# Varying an antibody against BolA, one residue at a time

The target is BolA, a small protein from Gammaproteobacteria annotated as a cell division protein. The binder, an antibody Fv, was modelled against a site made up of BolA's first helix, the loop and strand that follow it, and a few neighbours in the fold.

Target sequence: MSPAEILQILQSEAPEVNWTVDGDGYKYQVHAVGDVFSGLNAVKRQQFVYQLLNPYIADGRIHAVTIVAQTPAEHSGA

Starting antibody: VH: QVQLVQSGAEVKKPGASVKVSCKASGYTFTDYNLNWMRQAPGQGLEWMGWINPDYGVTKYADKFQGRVTFTLDTSISTAYMELSRLRSDDTAVYYCARIEYNPAASDYWGQGTLVTVSS VL: DVVMTQSPLSLPVTLGQPASISCRSSQSVVSKLGDNLLHWYLQKPGQSPQLLIYKASNRASGVPDRFSGSGSGTDFTLKISRVEAEDVGVYYCMQTVGGTGTFGQGTKLEIK

The predicted pose of the binder on its target:
């Protein structure tokens, strides 16, 4: 699966989140910025992103995903 | 200040193509998606699609699929909308707008570009 | 396809009186995150549209508190508590669920 295909999925599923996807077609890094992460700990932020990708993880098209999930304030460095 | 400045008005014949530019300033161009909308004279707003500057990922409204292409030149912070096989009912003001990722809503709009299609 | 229906399409209002605009969607506009992805725009005469309300009820920066939005799922309302002359224009609702976009037909607010 290409990073662009993952980005298309994420952007369509959660348009209220800013997504950036890097990867080599096997391992991926997903960067997410959004208000949804306010009040969520690191585990719950990971789970949120995994839920959107779960079909592709379950069928083996995505092997490894590193997730960086931030609020807008955390992203701007405030 | 966030600004989106669009190219000037165009007059086209049916069957031609038009390419409208949208130059962004005052923010990090690659951090935001861009919407494209249009508005025919005396009519309401119509969504055409969006482009994500990461990999140039696009979504087009079904009505325009196959006739519209969105592109970017990130080196000059500029987005483009090209509409082909123009018809008289494509006469409209075309807008670009920045999509604020937190609300998934367009917070800054270009000034609009009038495209007139007449024989 | 999601269809957005506004009512009324024309809204004459006396200065200082309240105004209310309805927007109904043919399908739920609730995202997988639980947000109501329904936004309101104002297009003043001769201007580009401007964002008023995002996610059903949140005022955009610089929008006066006489504007409020409410509703969820498929039924949404924009209210102006006291109409001022500067509020004249066409109001549009827009849904953005699933990374799509659909505008309502617009409501033209005029001072009578």
């Amino acid at each position: 699966m290409s990073p662009a295909e993952i980005l298309q999925i994420l952007q369509s599923e959660a348009p209220e989140v800013n997504w950036t996807v890097d990867g080599d077609g096997y391992k991926y890094q997903v960067h997410a910025v959004g208000d949804v992460f306010s009040g969520l700990n690191a585990v719950k932020r990971q789970q949120f992103v995994y839920q959107l990708l779960n079909p592709y993880i379950a069928d083996g098209r995505i092997h490894a995903v590193t997730i960086v999930a931030q609020t807008p304030a955390e992203h701007s460095g405030a | 200040q966030v600004q989106l400045v669009q190219s000037g008005a165009e007059v086209k014949k049916p069957g031609a193509s038009v390419k409208v530019s949208c130059k962004a300033s005052g923010y990090t161009f690659t951090d935001y998606n861009l919407n494209w909308m249009r508005q025919a004279p005396g009519q309401g707003l119509e969504w055409m699609g969006w482009i994500n500057p990461d990999y140039g990922v696009t979504k087009y409204a079904d009505k325009f699929q196959g006739r519209v292409t969105f592109t970017l030149d990130t080196s000059i912070s500029t987005a483009y909308m090209e509409l082909s096989r123009l018809r008289s009912d494509d006469t409209a003001v075309y807008y670009c707008a920045r999509i604020e990722y937190n609300p998934a809503a367009s917070d800054y709009w270009g000034q609009g570009t009038l495209v007139t299609v007449s024989s | 396809d999601v269809v957005m229906t506004q009512s009324p399409l024309s809204l004459p209002v006396t200065l200082g009186q309240p105004a209310s605009i309805s927007c109904r969607s043919s399908q739920s506009v609730v995202s997988k995150l639980g947000d109501n992805l329904l936004h309101w725009y104002l297009q003043k005469p001769g201007q580009s549209p401007q964002l008023l309300i995002y996610k059903a009820s949140n005022r955009a920066s610089g929008v006066p508190d006489r504007f409020s939005g409410s509703g969820s799922g498929t039924d949404f309302t924009l209210k102006i508590s006291r109409v001022e002359a500067e509020d004249v224009g066409v109001y549009y609702c827009m849904q953005t669920v699933g990374g799509t976009g659909t505008f309502g037909q617009g409501t033209k607010l005029e001072i009578k």

All structures and outcomes here were computed, and none was measured in an experiment. Each variant was built on the best design so far, called the template, and compared with it. Residues are numbered sequentially along each chain, without an antibody numbering scheme.

## Light-chain G98T

Light-chain Gly98, in CDR-L3, only grazed the target's Ser12. The call for G98T was that predicted binding went down.

The variant could not be placed reliably on BolA. Threonine branches right beside the backbone, a shape that may sit poorly in this loop.

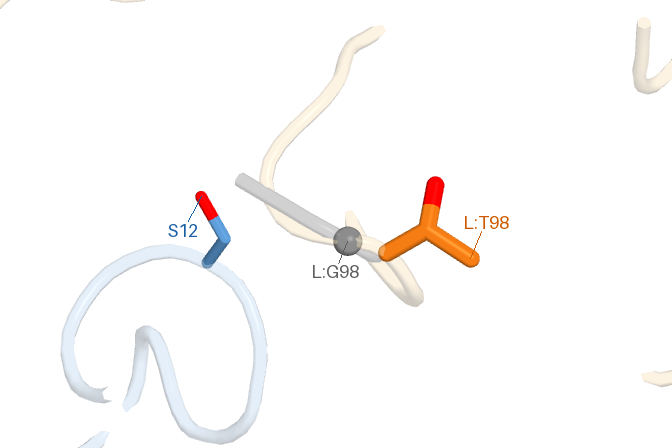
Light-chain G98T near target Ser12, with the old residue in gray, the new one in orange and the target in blue. Throughout, dashed lines are the polar contacts of just the one model drawn; some don't hold up in repeat predictions, and the text doesn't count them.

## Light-chain G99T

Next door, light-chain Gly99 made a backbone-to-backbone hydrogen bond with target Ser12. With G99T, engagement with the target was expected to be impaired.

No dependable model of the complex emerged. Glycine allows backbone angles that threonine resists, and the bond may rely on them.

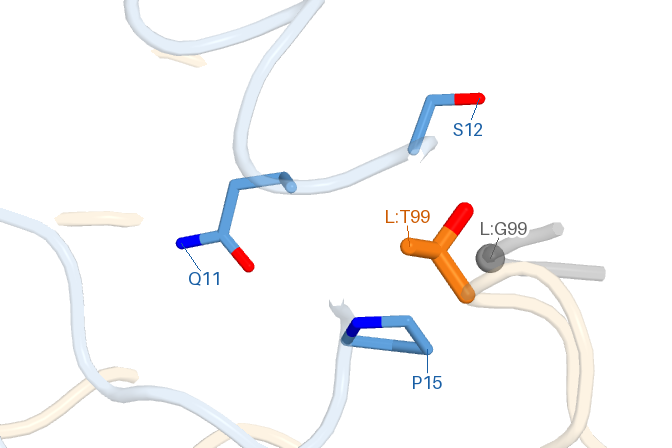
Light-chain G99T with target Gln11, Ser12 and Pro15.

## Heavy-chain Y55N

Heavy-chain Tyr55, in CDR-H2, lay against target Pro3, Ala4, Leu7 and Val21 and hydrogen-bonded to the Val21 backbone. Benchmarked against the template, Y55N ranked far lower for predicted binding.

Its position on BolA was uncertain. Asparagine is probably too short and polar to cover this greasy patch and reach the strand.

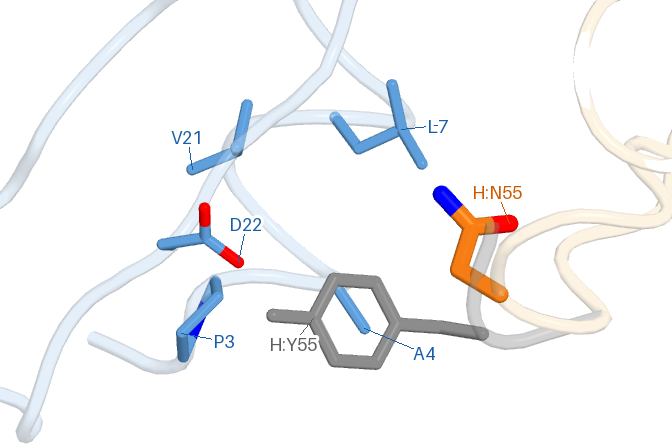
Heavy-chain Y55N, laid onto the template's pose, with target Pro3, Ala4, Leu7 and Val21.

## Light-chain D35S

Light-chain Asp35, in CDR-L1, sat close to target Glu16, which is also negatively charged. After D35S, the antibody was predicted to bind tighter, and this variant became the template.

Ser35 hydrogen-bonded to Glu16 and rested against it, so the change plausibly turned repulsion into attraction. Light-chain Lys32 and Leu33 also reached target Leu52, and heavy-chain Asn102 gained a hydrogen bond to the backbone of the target's own Asp35.

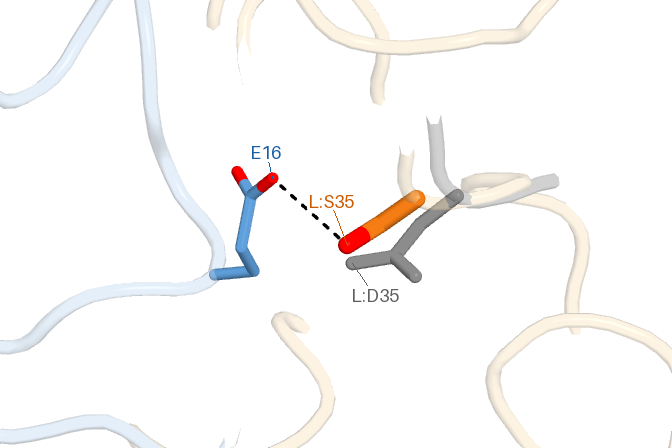
Light-chain D35S beside target Glu16.

## Light-chain L37F

Light-chain Leu37, also in CDR-L1, pressed against target Pro15 and Glu16. For L37F, the computed call was binding sharply down.

The prediction did not settle on a bound arrangement. A rigid ring may need more room than this target loop leaves.

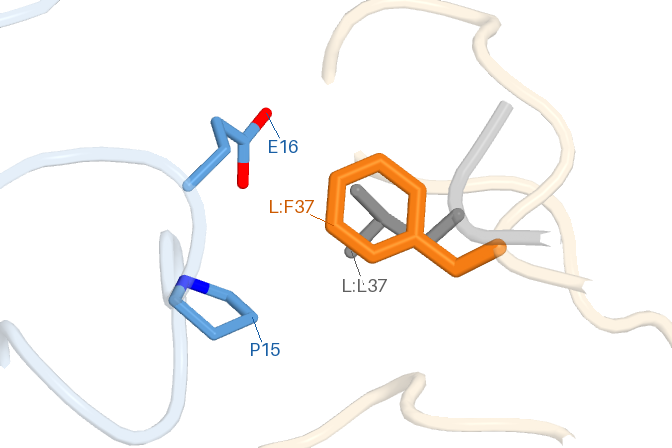
Light-chain L37F with target Pro15 and Glu16.

## Light-chain L37Y

L37Y put tyrosine in place of the same leucine, facing target Pro15 and Glu16. With this change, modelled engagement was severely impaired.

Again there was no trustworthy complex to inspect. Adding a hydroxyl did not rescue the ring, which suggests a problem of size or shape.

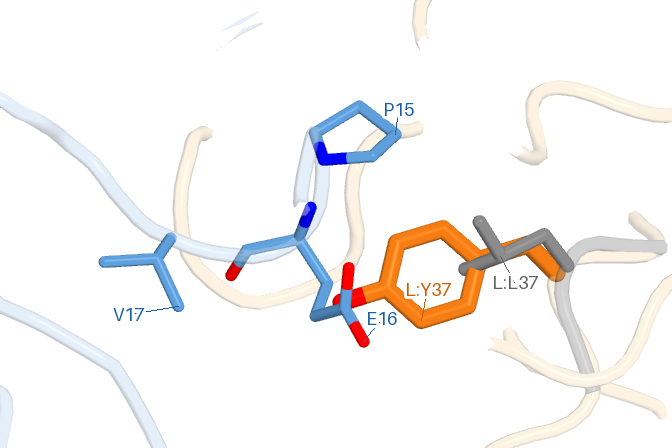
Light-chain L37Y, overlaid on the template's pose, with target Pro15, Glu16 and Val17.

## Light-chain K32V

Light-chain Lys32, in CDR-L1, formed a salt bridge with target Glu13 and leaned on both Glu13 and Leu52. Set against the template, K32V ranked lower for predicted binding.

Valine only brushed target Glu13, Gln51 and Leu52. Light-chain Leu33 also lost Leu52, although heavy-chain Asn52 picked up target Leu7. Losing lysine's charge and reach is the likely cost.

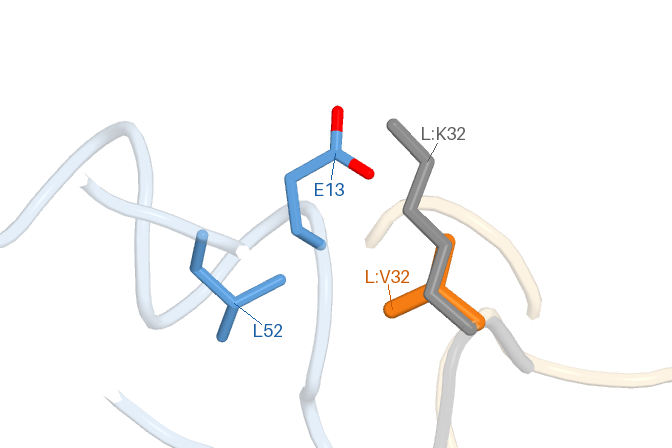
Light-chain K32V with target Glu13 and Leu52.

## Light-chain S35N

Light-chain Ser35 was nestled against target Glu16 and hydrogen-bonded to it. After S35N, the antibody was expected to bind more loosely.

Asparagine kept the hydrogen bond but lost the close packing, and light-chain Lys32 and Leu33 came away from target Leu52. Being neutral and polar seems insufficient here, and serine's small size probably matters too.

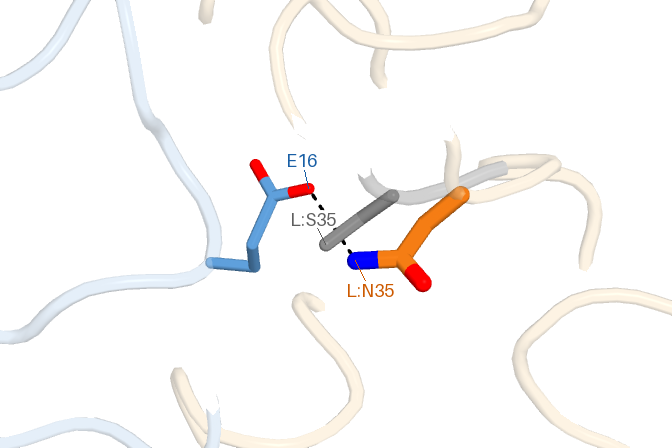
Light-chain S35N beside target Glu16.

## Light-chain G98W

G98W placed the largest side chain at light-chain Gly98, which had only skimmed target Ser12. The call was a steep drop in predicted binding.

Tryptophan made just glancing contact with target Ser12 and Pro15. Meanwhile, light-chain Leu33 lost its packing against target Leu52, as did light-chain Ser35 against target Glu16. The double ring may have unsettled CDR-L1 while adding little itself.

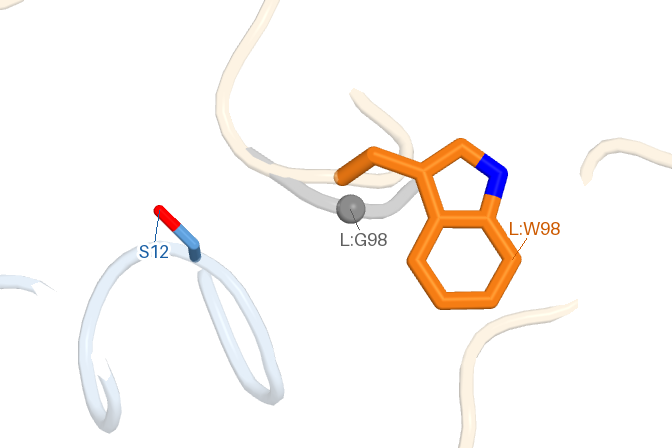
Light-chain G98W near target Ser12.

## Light-chain L33I

Light-chain Leu33, in CDR-L1, sat among target Ala14, Glu16, Val36, Phe48 and Leu52. Once the antibody took on L33I, its predicted engagement was impaired.

Isoleucine kept Glu16, Val36 and Phe48 but missed Ala14 and Leu52. Heavy-chain Ala104 also lost target Pro15, and light-chain Lys32 lost target Leu52. Leucine and isoleucine are isomers, so the position of the branch probably decides the fit.

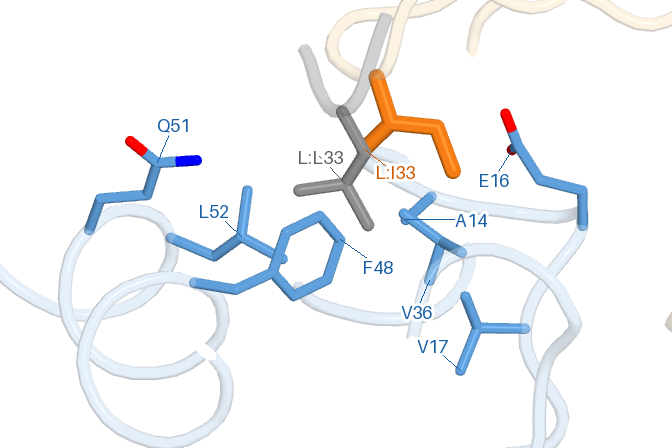
Light-chain L33I with target Ala14, Glu16, Val36, Phe48 and Leu52.

## Heavy-chain I99F

Heavy-chain Ile99, in CDR-H3, had no consistent contact with BolA. Compared with the template, I99F ranked higher for predicted binding and was carried forward alongside light-chain D35S.

Phenylalanine reached target Pro15, apparently filling space that isoleucine had left open. Heavy-chain Tyr101 gained packing against target Glu16 and Gly34, and heavy-chain Tyr55 against target Leu7. In exchange, heavy-chain Asn102 let go of target Asp35, and heavy-chain Ala104 of target Pro15.

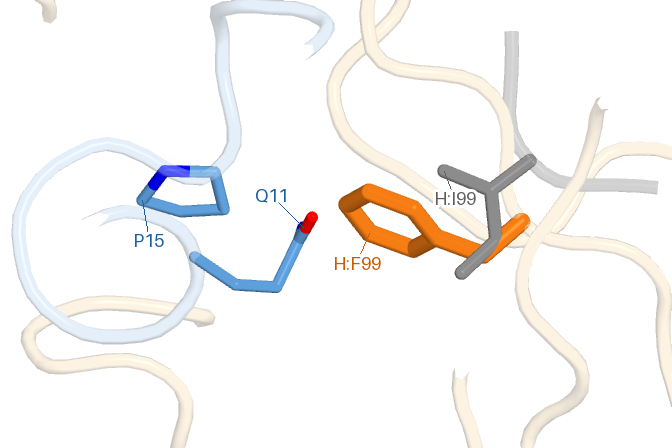
Heavy-chain I99F with target Gln11 and Pro15.

## Heavy-chain Y101E

Heavy-chain Tyr101, in CDR-H3, now spread across target Glu16, Val17, Asn18, Val33, Gly34 and Pro72. After Y101E, the antibody was predicted to bind more loosely.

Glutamate held only Val17 and Asn18. The lost ring surface probably explains this, and a negative charge near Glu16 may have added to it.

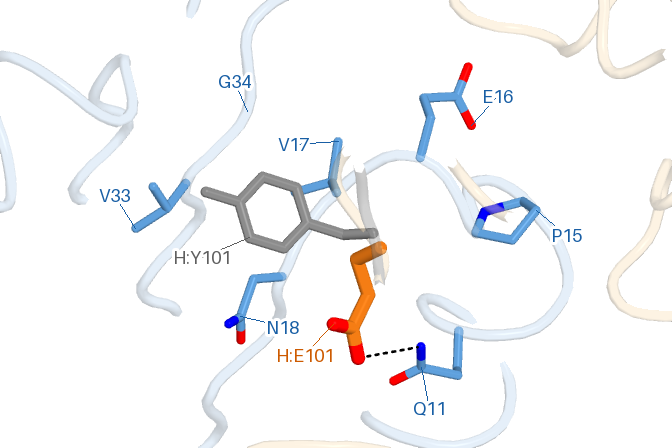
Heavy-chain Y101E with target Glu16, Val17, Asn18, Val33 and Gly34.

## Light-chain K32S

Light-chain Lys32 still paired with target Glu13 and touched target Leu52. The call for K32S was that computed binding fell a long way.

Serine hydrogen-bonded to Glu13, but the salt bridge and packing were gone. Elsewhere, heavy-chain Asn52 gained target Gln11 and heavy-chain Tyr101 lost target Gly34. As with valine, a short neutral side chain seems a poor substitute for a long positive one.

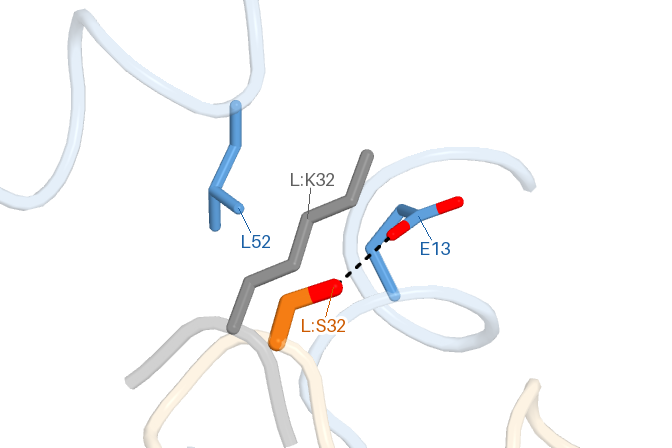
Light-chain K32S with target Glu13 and Leu52.

## Light-chain T96N

Light-chain Thr96, in CDR-L3, made only faint contact with target Pro15. With T96N, engagement was predicted to be enhanced, and the change joined the template.

Asparagine touched Pro15 just as lightly, so the contacts do not explain the gain.

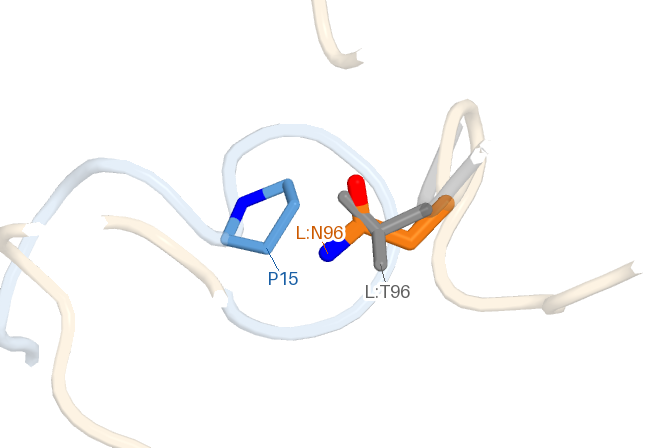
Light-chain T96N near target Pro15.

## Light-chain S31H

Light-chain Ser31, in CDR-L1, gave target Glu16 another hydrogen bond. Benchmarked against the updated template, S31H ranked far lower for predicted binding.

The variant had no convincing placement on BolA. Histidine can form hydrogen bonds, but its ring may be too bulky where serine fitted.

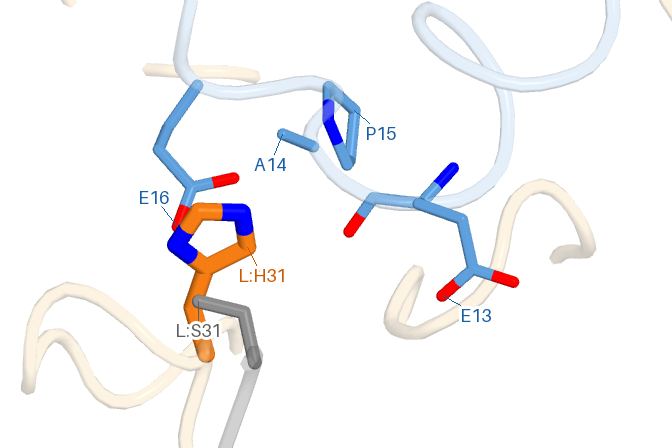
Light-chain S31H, laid onto the template's pose, with target Glu13, Ala14, Pro15 and Glu16.

## Light-chain L37Y, revisited

Light-chain Leu37 still lay against target Pro15 and Glu16 when tyrosine was tried on the current template. After L37Y, the antibody was expected to bind much more loosely.

The bound arrangement was once more uncertain. The intervening changes had apparently made no room for a ring.

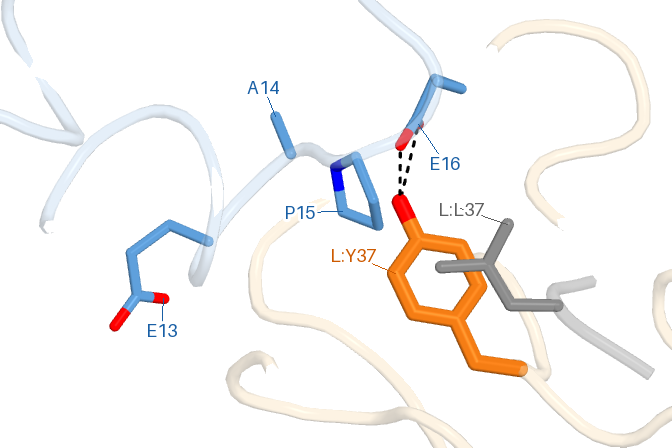
Light-chain L37Y with target Glu13, Ala14, Pro15 and Glu16.

## Light-chain G98H

G98H put histidine at light-chain Gly98, still at the fringe of target Ser12. The call was flat predicted binding, and the template kept its glycine.

Histidine hydrogen-bonded to target Glu13, but heavy-chain Lys59 lost a hydrogen bond to target Ser12 and light-chain Lys32 lost its packing against Glu13. These effects may have cancelled. Histidine lacks both threonine's early branch and tryptophan's bulk, which could explain its tolerance, although those were tried on earlier templates.

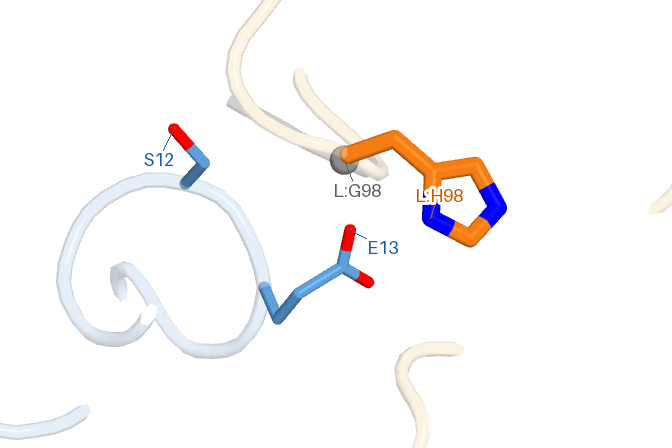
Light-chain G98H with target Ser12 and Glu13.

## Heavy-chain N52A

Heavy-chain Asn52, in CDR-H2, lightly brushed target Leu7 and Gln11. With N52A, modelled engagement was preserved, and the template stayed as it was.

Alanine kept a slight touch on Gln11, and the missing amide had probably contributed little.

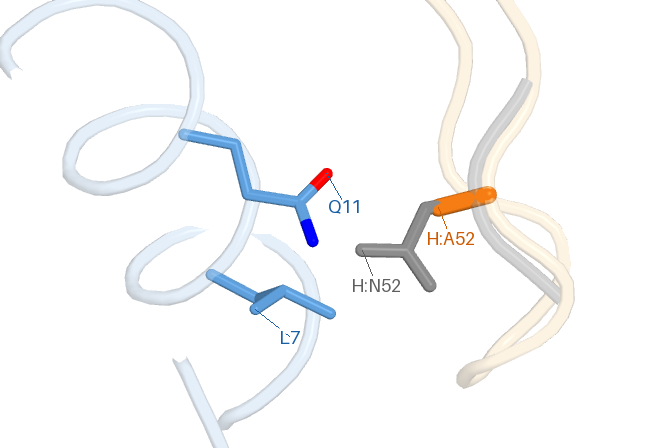
Heavy-chain N52A with target Leu7 and Gln11.

## Heavy-chain I99F with light-chain D35S/T96N

The best design overall carried heavy-chain I99F and light-chain D35S/T96N. It ranked far above the start for predicted binding, and its interface was modelled with confidence.

Final antibody: VH: QVQLVQSGAEVKKPGASVKVSCKASGYTFTDYNLNWMRQAPGQGLEWMGWINPDYGVTKYADKFQGRVTFTLDTSISTAYMELSRLRSDDTAVYYCARFEYNPAASDYWGQGTLVTVSS VL: DVVMTQSPLSLPVTLGQPASISCRSSQSVVSKLGSNLLHWYLQKPGQSPQLLIYKASNRASGVPDRFSGSGSGTDFTLKISRVEAEDVGVYYCMQNVGGTGTFGQGTKLEIK

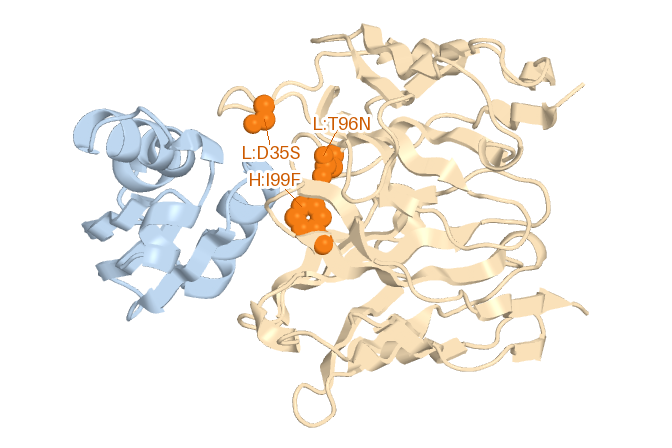
The final complex, with BolA in pale blue, the antibody in pale orange and the side chains that differ from the start as orange spheres.

## What BolA wants from a binder

The predictions favor a close fit around target Pro15 and Glu16. Glu16 is best served by small, neutral hydrogen-bond donors, here light-chain Ser31 and Ser35. Pro15 suits hydrophobic partners, with a phenylalanine ring at heavy-chain position 99 and leucine at light-chain position 37. Nearby, light-chain Asn96 is favored over threonine for reasons that remain unclear.

Around that centre, the models favor a long positive side chain, light-chain Lys32, opposite target Glu13, and light-chain Leu33 against target Val36 and Phe48. Broad aromatic surfaces suit the flanks, with heavy-chain Tyr55 on the first helix and heavy-chain Tyr101 across target Val17, Asn18 and Val33. Light-chain Gly99 supplies the backbone bond to target Ser12. Heavy-chain Asn33, Trp50, Val57 and Lys59 also contact the helix but were never varied.

In the light chain, the predictions argue against a negative charge at position 35, rings at 31 or 37, short neutral residues at 32, isoleucine at 33, threonine at 98 or 99, and tryptophan at 98. In the heavy chain, they argue against trading Tyr55 or Tyr101 for a smaller polar or charged residue.